Antibody variants against the RNA-binding protein KhpA

The starting design is an antibody Fv that lies across both helices and strands of its target, the RNA-binding protein KhpA.

Target sequence: MAEADKEFVDNVVKAIVDHPDDVKTKRSVDEMGVLIELTVHAEDMGKIIGKEGRTAKSIRTLLRVLGAKNNARVNLKIVEPEGGREVKVEEKAEKEEKDTKNLEEGQATEVV

Starting design: VH: QITLKESGPTLVKPTQTLTLTCTFSGFSPSLDDPSDSWIRQPPGKALEWLASIYWDNIKDYNPSLKSRLTVTKDTSKNQVVLTMTNMDPVDTATYYCARGGGLSLLYWGQGTLVTVSS VL: DIQMTQSPSSLSTSVGDRVTITCRASQDVLIFVAWYQQKPGKAPKLLIYDAKKLFSGVASRFSGSGSGTDFTFTISSLQPEDVATYFCQQDSLAPFTFGQGTKLEIK

Backbone model:
Amino acid sequence: MAEADKEFVDNVVKAIVDHPDDVKTKRSVDEMGVLIELTVHAEDMGKIIGKEGRTAKSIRTLLRVLGAKNNARVNLKIVEPEGGREVKVEEKAEKEEKDTKNLEEGQATEVV
Amino acid sequence: QITLKESGPTLVKPTQTLTLTCTFSGFSPSLDDPSDSWIRQPPGKALEWLASIYWDNIKDYNPSLKSRLTVTKDTSKNQVVLTMTNMDPVDTATYYCARGGGLSLLYWGQGTLVTVSS
Amino acid sequence: DIQMTQSPSSLSTSVGDRVTITCRASQDVLIFVAWYQQKPGKAPKLLIYDAKKLFSGVASRFSGSGSGTDFTFTISSLQPEDVATYFCQQDSLAPFTFGQGTKLEIK
């Protein structure tokens, strides 16, 4: 399969989120390696991050193993929902619950 | 072009809490999966990774020190802050902040020596 | 924790010589080893990442190789400005551990 890393992310993420039809992945390659950009429904951000980031860390760990088969580093970037940041997506900091703060606000607009 | 600078106390007494601030200035190139990390180096010894904080605010800590460490980020001030509790003379080291693409540490601060003694 | 063991701990050789430093991981770290140069009183500088990839702006006399547990860092022709301590680091599995360093000097 030509893009096994992208398909891995697609399949795993779609299996664990409530809105699988909103899952989008974009693959690019640069001198630092492979980048997979993951977009999910705003209500699923907490599920994909997990408590203390554990879910995201696990996906990243598996991607590193998968990429190493092809002597490549595969990086994962979880993209904030678009359209929702014109005003109040500016979420500071720190604290509270990362999984709730990435934040349904982005339910946002899928405007291009 | 990006510059990182560590600031905070250089002398700390045993049991006190250390707070170090890394301030970023200059133009930061876009990175795929940026992270900011704290690393320390006791005089004449190996580097030790302490903690990292990622773009999405996910944090990762050295397990042997996790109960003593907190890393936070304030993007409005371009700062990353490390707090380390219950300092001991064995924690005497130069503390560095660094920015990475993924986990490769591309840009480092100059480091700040923290001495822990009575 | 994954231990990174460097060899040798120090090395003294001549300008123009080929320098080889090895790093052994206590567990399989795949390709995820980086090499750093550190001069006295300065922060480390990244040279090589992912075992063999040369970081932008780094001189081509530096190279790296290996996978799994055995890794090698090479300077093809030693220059005076290469006097420094060199460290390997694994970033496959946290905690991301460093080797103890190899101090390189010129005779």

All structures and outcomes here are computed rather than measured, so every statement about binding is a prediction. Numbering is sequential along each chain, and residues without a heavy-chain or light-chain label belong to the target.

Heavy-chain D56, D60 and K66 form salt bridges with R60, K57 and E52, respectively. Light-chain L30, I31 and F32 cover the helix end and adjoining residues from R64 to R73. Light-chain D50 pairs with R73, and light-chain D91 with both R64 and R73.

1. Heavy-chain G101->Y, in CDR-H3, is predicted to be neutral. The glycine only grazes M32, whereas the tyrosine lies against D30 and M32 and hydrogen-bonds to D30. As the pose adjusts, heavy-chain S104 gains a hydrogen bond to R73, but heavy-chain D32 trades one acidic neighbour, D30, for another, E37. The added contacts bring no net advantage, and the starting design stays.

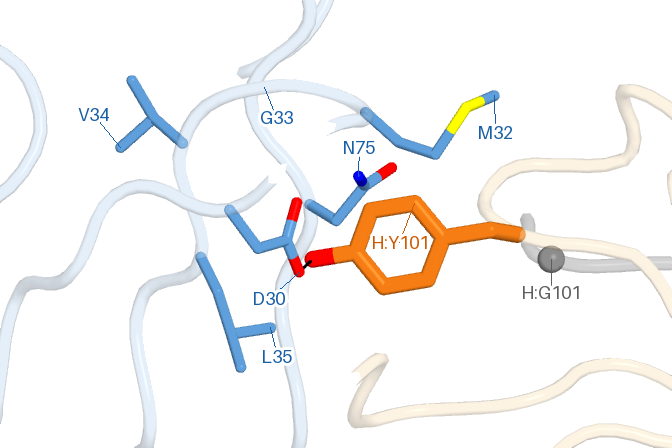
Heavy-chain G101->Y near D30, M32 and G33, with the old residue gray, the new side chain orange and target residues blue. Dashes in these pictures mark polar contacts in a single prediction; some don't hold up in repeat predictions, and the text doesn't count them.

2. Heavy-chain L103->E and L106->I, both in CDR-H3, leave the modelled interface about as good as before. The glutamate, like the leucine it replaces, stays at the fringe of R64 and R73 and forms no salt bridge. The isoleucine sits more closely against M32, but neither change is kept.

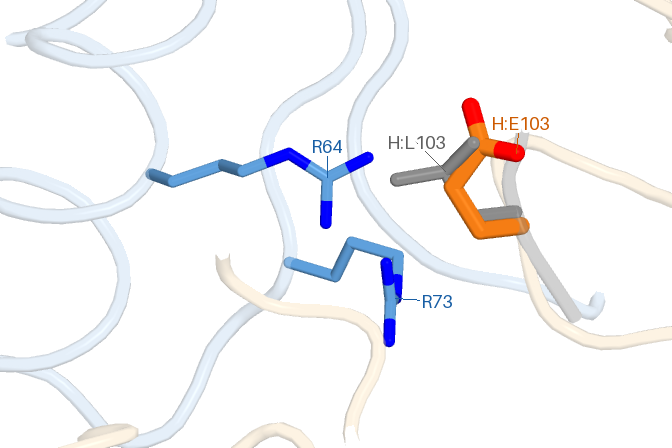
Heavy-chain L103->E with R64 and R73.

3. Heavy-chain D32->Y, in CDR-H1, is computed to make little difference. The aspartate rests on L35 with its charge close to that of D30. Tyrosine replaces that pairing with a hydrogen bond and spreads over D30, G33, V34, L35 and N75. Meanwhile light-chain Y49 comes away from M32, which may offset the better local chemistry.

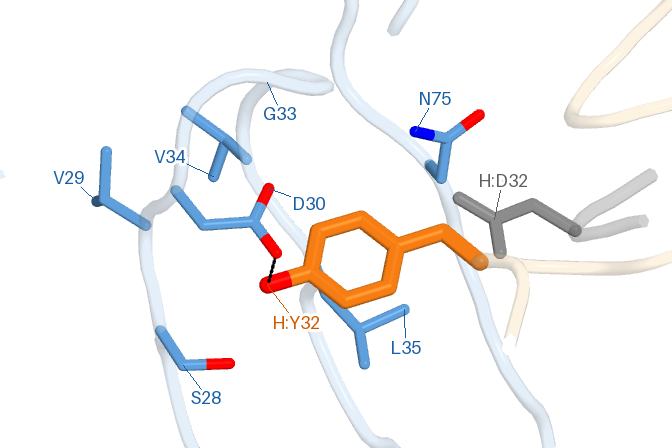
Heavy-chain D32->Y with D30, G33, V34, L35 and N75.

4. Heavy-chain N57->Y and D60->W, in CDR-H2, give a large predicted loss. The asparagine has no consistent target partner, while the aspartate lies against K57 and forms a salt bridge with it. The mutant cannot be placed reliably, so its contacts are unknown. Replacing a charge partner with a bulky indole is a plausible cause, though the tyrosine may share the blame.

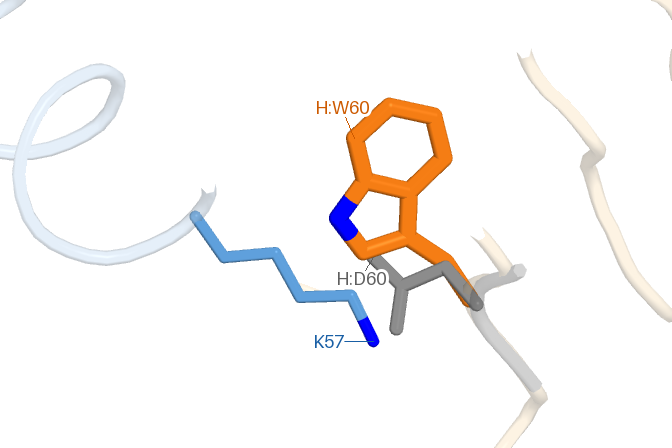
Heavy-chain D60->W beside K57, with the mutant laid onto the earlier design's pose.

5. With light-chain L30->W, in CDR-L1, the modelled interface deteriorates. Leucine fits against both V65 and A68 on the helix, but tryptophan retains only V65. The pose shifts and brings heavy-chain D33 against N75, without making up the difference. This small hydrophobic patch probably suits the compact side chain better than a broad, rigid ring.

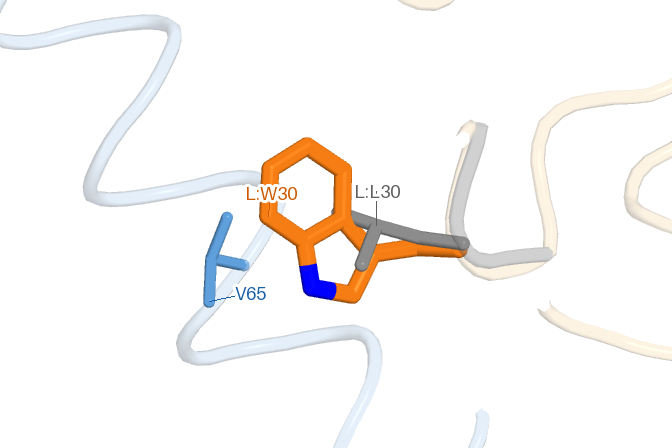
Light-chain L30->W beside V65, with the old binder laid onto the new pose.

6. The framework change light-chain Y49->M is predicted to be neutral. Methionine preserves the tyrosine's contact with M32 but gives up its hydrogen bond to the E31 backbone. That bond therefore looks dispensable as long as M32 is covered. The starting design remains the best design so far.

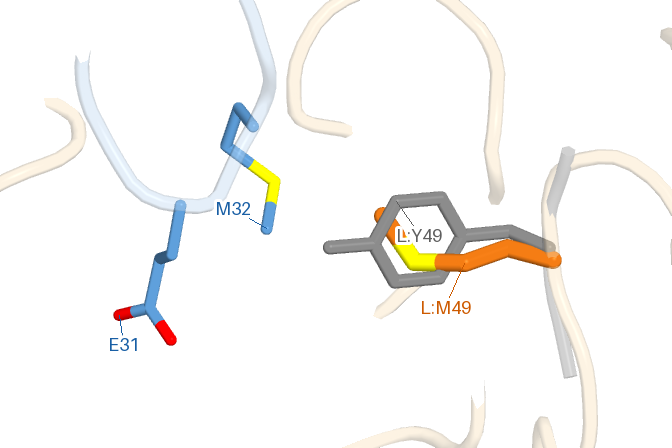
Light-chain Y49->M with E31 and M32.

7. Heavy-chain D33->T, in CDR-H1, is computed to be favorable. The aspartate only brushes R60, N75 and L76, and in the shifted pose the threonine is just as loosely associated with L35, L76 and K77. These contacts do not explain the result, although removing a charge that has no salt-bridge partner could lower the cost of shedding water. The change is carried forward.

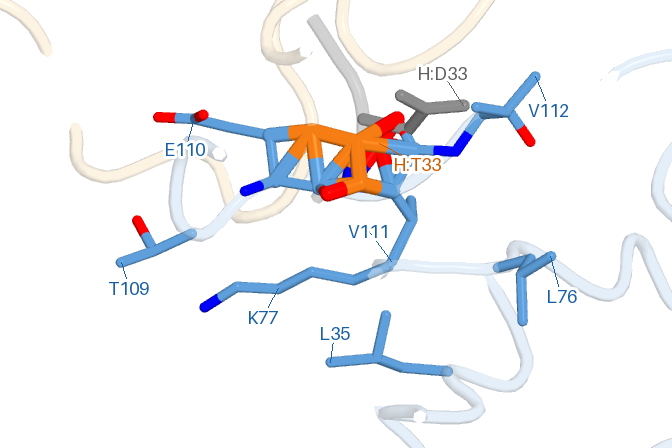
Heavy-chain D33->T with L35, L76 and K77.

8. Heavy-chain T33->K together with light-chain D91->E, in CDR-L3, is predicted to be deleterious. The lysine loses the threonine's faint contacts and finds no stable partner. The longer glutamate keeps the aspartate's backbone hydrogen bond to R64 and salt bridge with R73, but loses the salt bridge with R64. That loss, or an extra positive charge near a basic surface, could be responsible; this mutant cannot separate them.

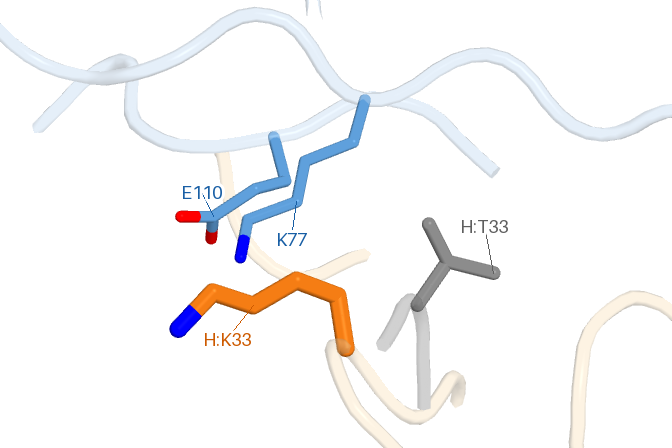
Heavy-chain T33->K with K77 and E110, with the old binder laid onto the new pose.

9. Heavy-chain T33->F brings neither a predicted gain nor a loss. The ring settles against L35, N75 and L76, making much fuller contact than threonine, and heavy-chain D60 closes up against K57. There is evidently room for an aromatic group, but filling it offers no clear advantage, so threonine stays.

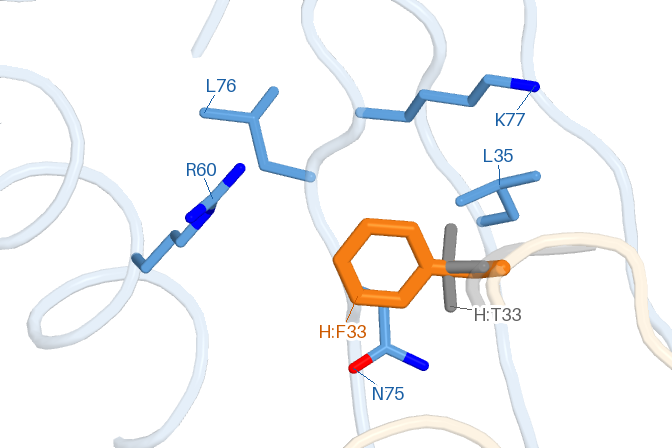
Heavy-chain T33->F near L35, N75 and L76, with the old binder laid onto the new pose.

10. Heavy-chain T33->S is computed to be about level with the best design so far. Serine lacks even the threonine's glancing contacts, while heavy-chain S104 picks up a hydrogen bond to R73. Since serine, threonine and phenylalanine fare alike, the earlier benefit probably comes from removing the aspartate. Threonine is retained.

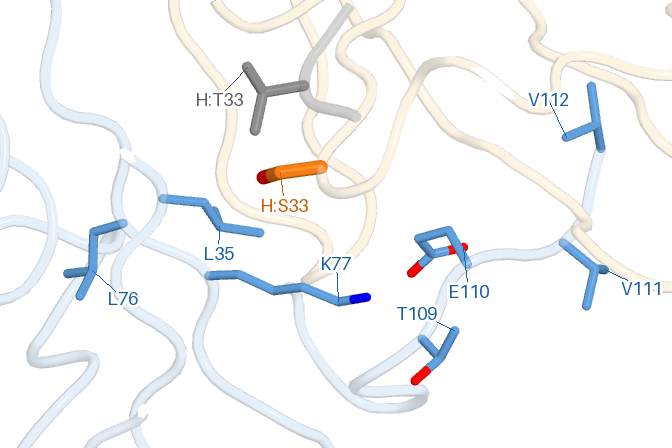
Heavy-chain T33->S with L35, L76 and K77.

11. With light-chain S92->F, in CDR-L3, the modelled interface improves. Serine hardly reaches R64, whereas phenylalanine rests on V65, plausibly burying more of the helix's hydrophobic surface. Light-chain F32 loses contact with R73, and heavy-chain S104 hydrogen-bonds to that arginine. Because the same bond appears in neutral mutants, the new ring contact is the likelier explanation. The phenylalanine is kept.

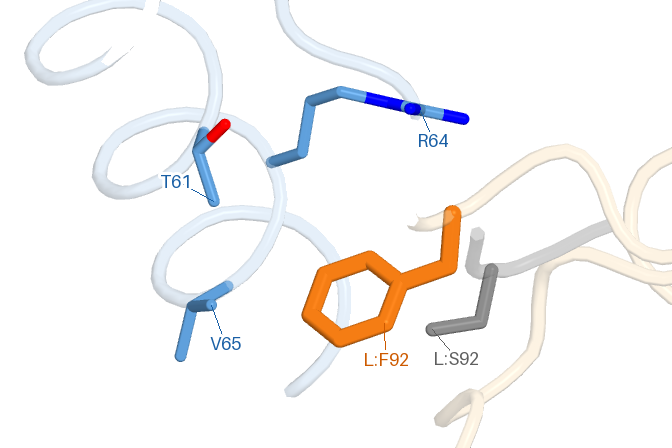
Light-chain S92->F with T61, R64 and V65.

12. Heavy-chain W55->S, in CDR-H2, and heavy-chain S104->I, in CDR-H3, yield a predicted gain. The tryptophan's packing against K77 and I78 gives way to slight contact with K77 and V112, while isoleucine lies against R73 in place of the serine's hydrogen bond. Heavy-chain T33 now meets L35 and light-chain F32 returns to R73, although light-chain D91 loses its hydrogen bond and salt bridge to R64. Removing bulk may let the Fv reseat, and arginine's long side chain offers a good surface for isoleucine. Both changes are carried forward, with neither tested alone.

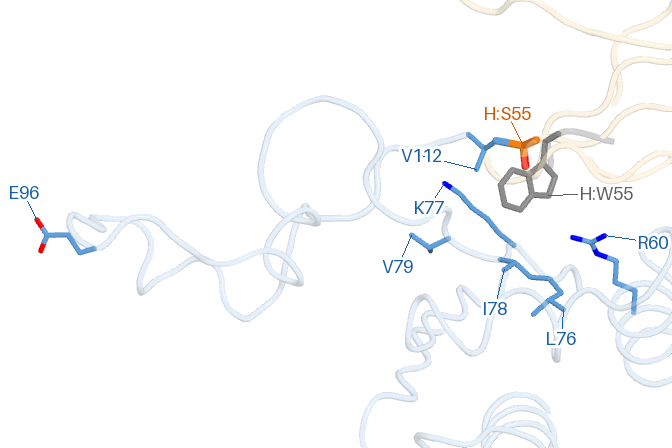
Heavy-chain W55->S with K77, I78 and V112.

13. Combining heavy-chain D32->S and G101->Y is predicted to be beneficial. Serine gives up the aspartate's contact with L35 but offers D30 a hydrogen bond instead of a like charge. Where glycine has no lasting contact, tyrosine covers D30 and M32 and hydrogen-bonds to D30 and the G33 backbone. Heavy-chain L103 also moves against R64. The same tyrosine is neutral in the first mutant, so the gain may reflect the serine, the pairing or the intervening changes. Both join the best design so far.

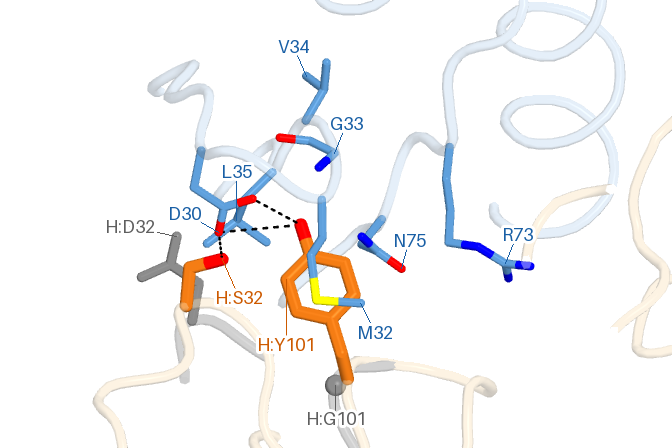
Heavy-chain D32->S and G101->Y with D30, M32, G33 and L35.

14. Heavy-chain L103->Y has no appreciable predicted effect. Tyrosine keeps the leucine's packing against R64 and adds a hydrogen bond to it. Such a bond may do little more than replace one to water, and leucine stays.

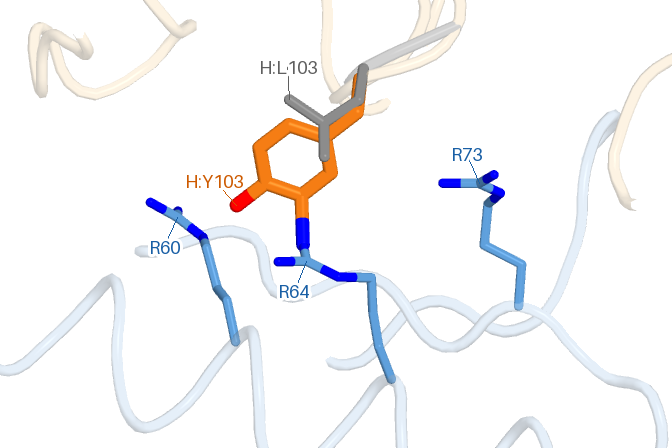
Heavy-chain L103->Y near R60, R64 and R73, with the old binder laid onto the new pose.

15. Light-chain F32->E and F92->I, in CDR-L1 and CDR-L3, are computed to be strongly unfavorable. Glutamate exchanges the ring's packing against R64, A68 and R73 for salt bridges with the arginines. Light-chain F92 by now contacts R64 and V65 and makes a backbone hydrogen bond to R64, and isoleucine retains only the R64 packing. Light-chain D91 recovers its bonds to R64, but heavy-chain L103 pulls away. The extra charge pairs apparently cannot replace aromatic cover, though the damage cannot be assigned to either change alone. Neither is kept.

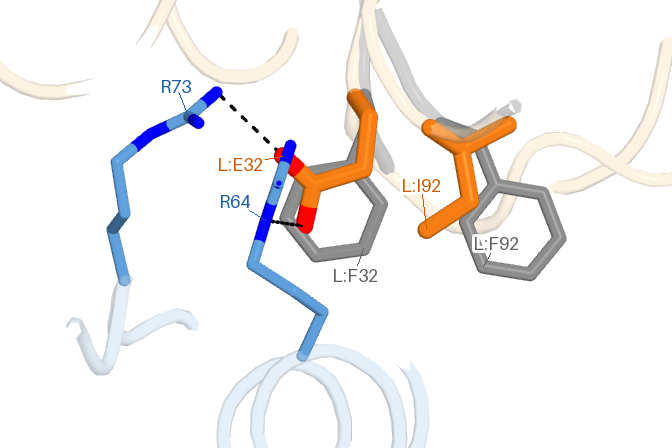
Light-chain F32->E and F92->I near R64 and R73, with the old binder laid onto the new pose.

The best design overall is mutant 13, a large predicted gain over the start. It carries heavy-chain D32->S, D33->T, W55->S, G101->Y and S104->I, plus light-chain S92->F.

Final design: VH: QITLKESGPTLVKPTQTLTLTCTFSGFSPSLSTPSDSWIRQPPGKALEWLASIYSDNIKDYNPSLKSRLTVTKDTSKNQVVLTMTNMDPVDTATYYCARGYGLILLYWGQGTLVTVSS VL: DIQMTQSPSSLSTSVGDRVTITCRASQDVLIFVAWYQQKPGKAPKLLIYDAKKLFSGVASRFSGSGSGTDFTFTISSLQPEDVATYFCQQDFLAPFTFGQGTKLEIK

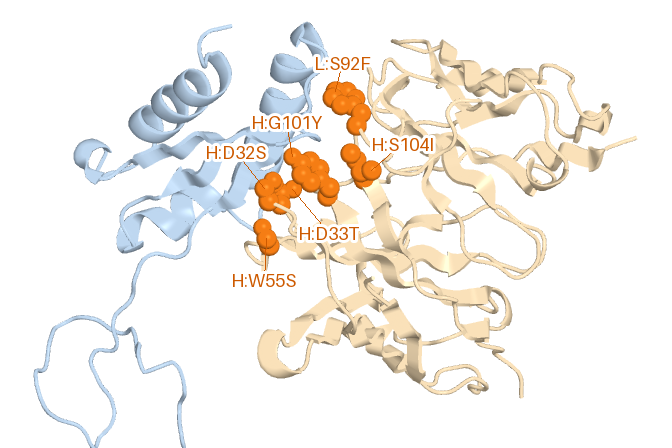
The whole final complex, with the target pale blue, the binder pale orange and the side chains that differ from the start as orange spheres.

Against KhpA, the predictions favor hydrophobic cover over R64, V65, A68 and R73: aromatic rings at light-chain 32 and 92, a compact leucine at light-chain 30, and support from heavy-chain L103 and I104, the latter favored together with a small residue at heavy-chain 55. Around D30 and M32 they favor uncharged hydrogen-bond donors, heavy-chain S32 and Y101 in combination, while heavy-chain 33 accepts uncharged side chains of quite different sizes. Complementary charges remain where they have partners, with heavy-chain D56, D60 and K66 facing R60, K57 and E52, and light-chain D50 and D91 facing R73.

The predictions argue against aspartate at heavy-chain 33, tryptophan at light-chain 30, bulky rings at heavy-chain 57 and 60 together, and heavy-chain K33 combined with light-chain E91. They also strongly disfavor giving up the light-chain phenylalanines together, even in return for new salt bridges.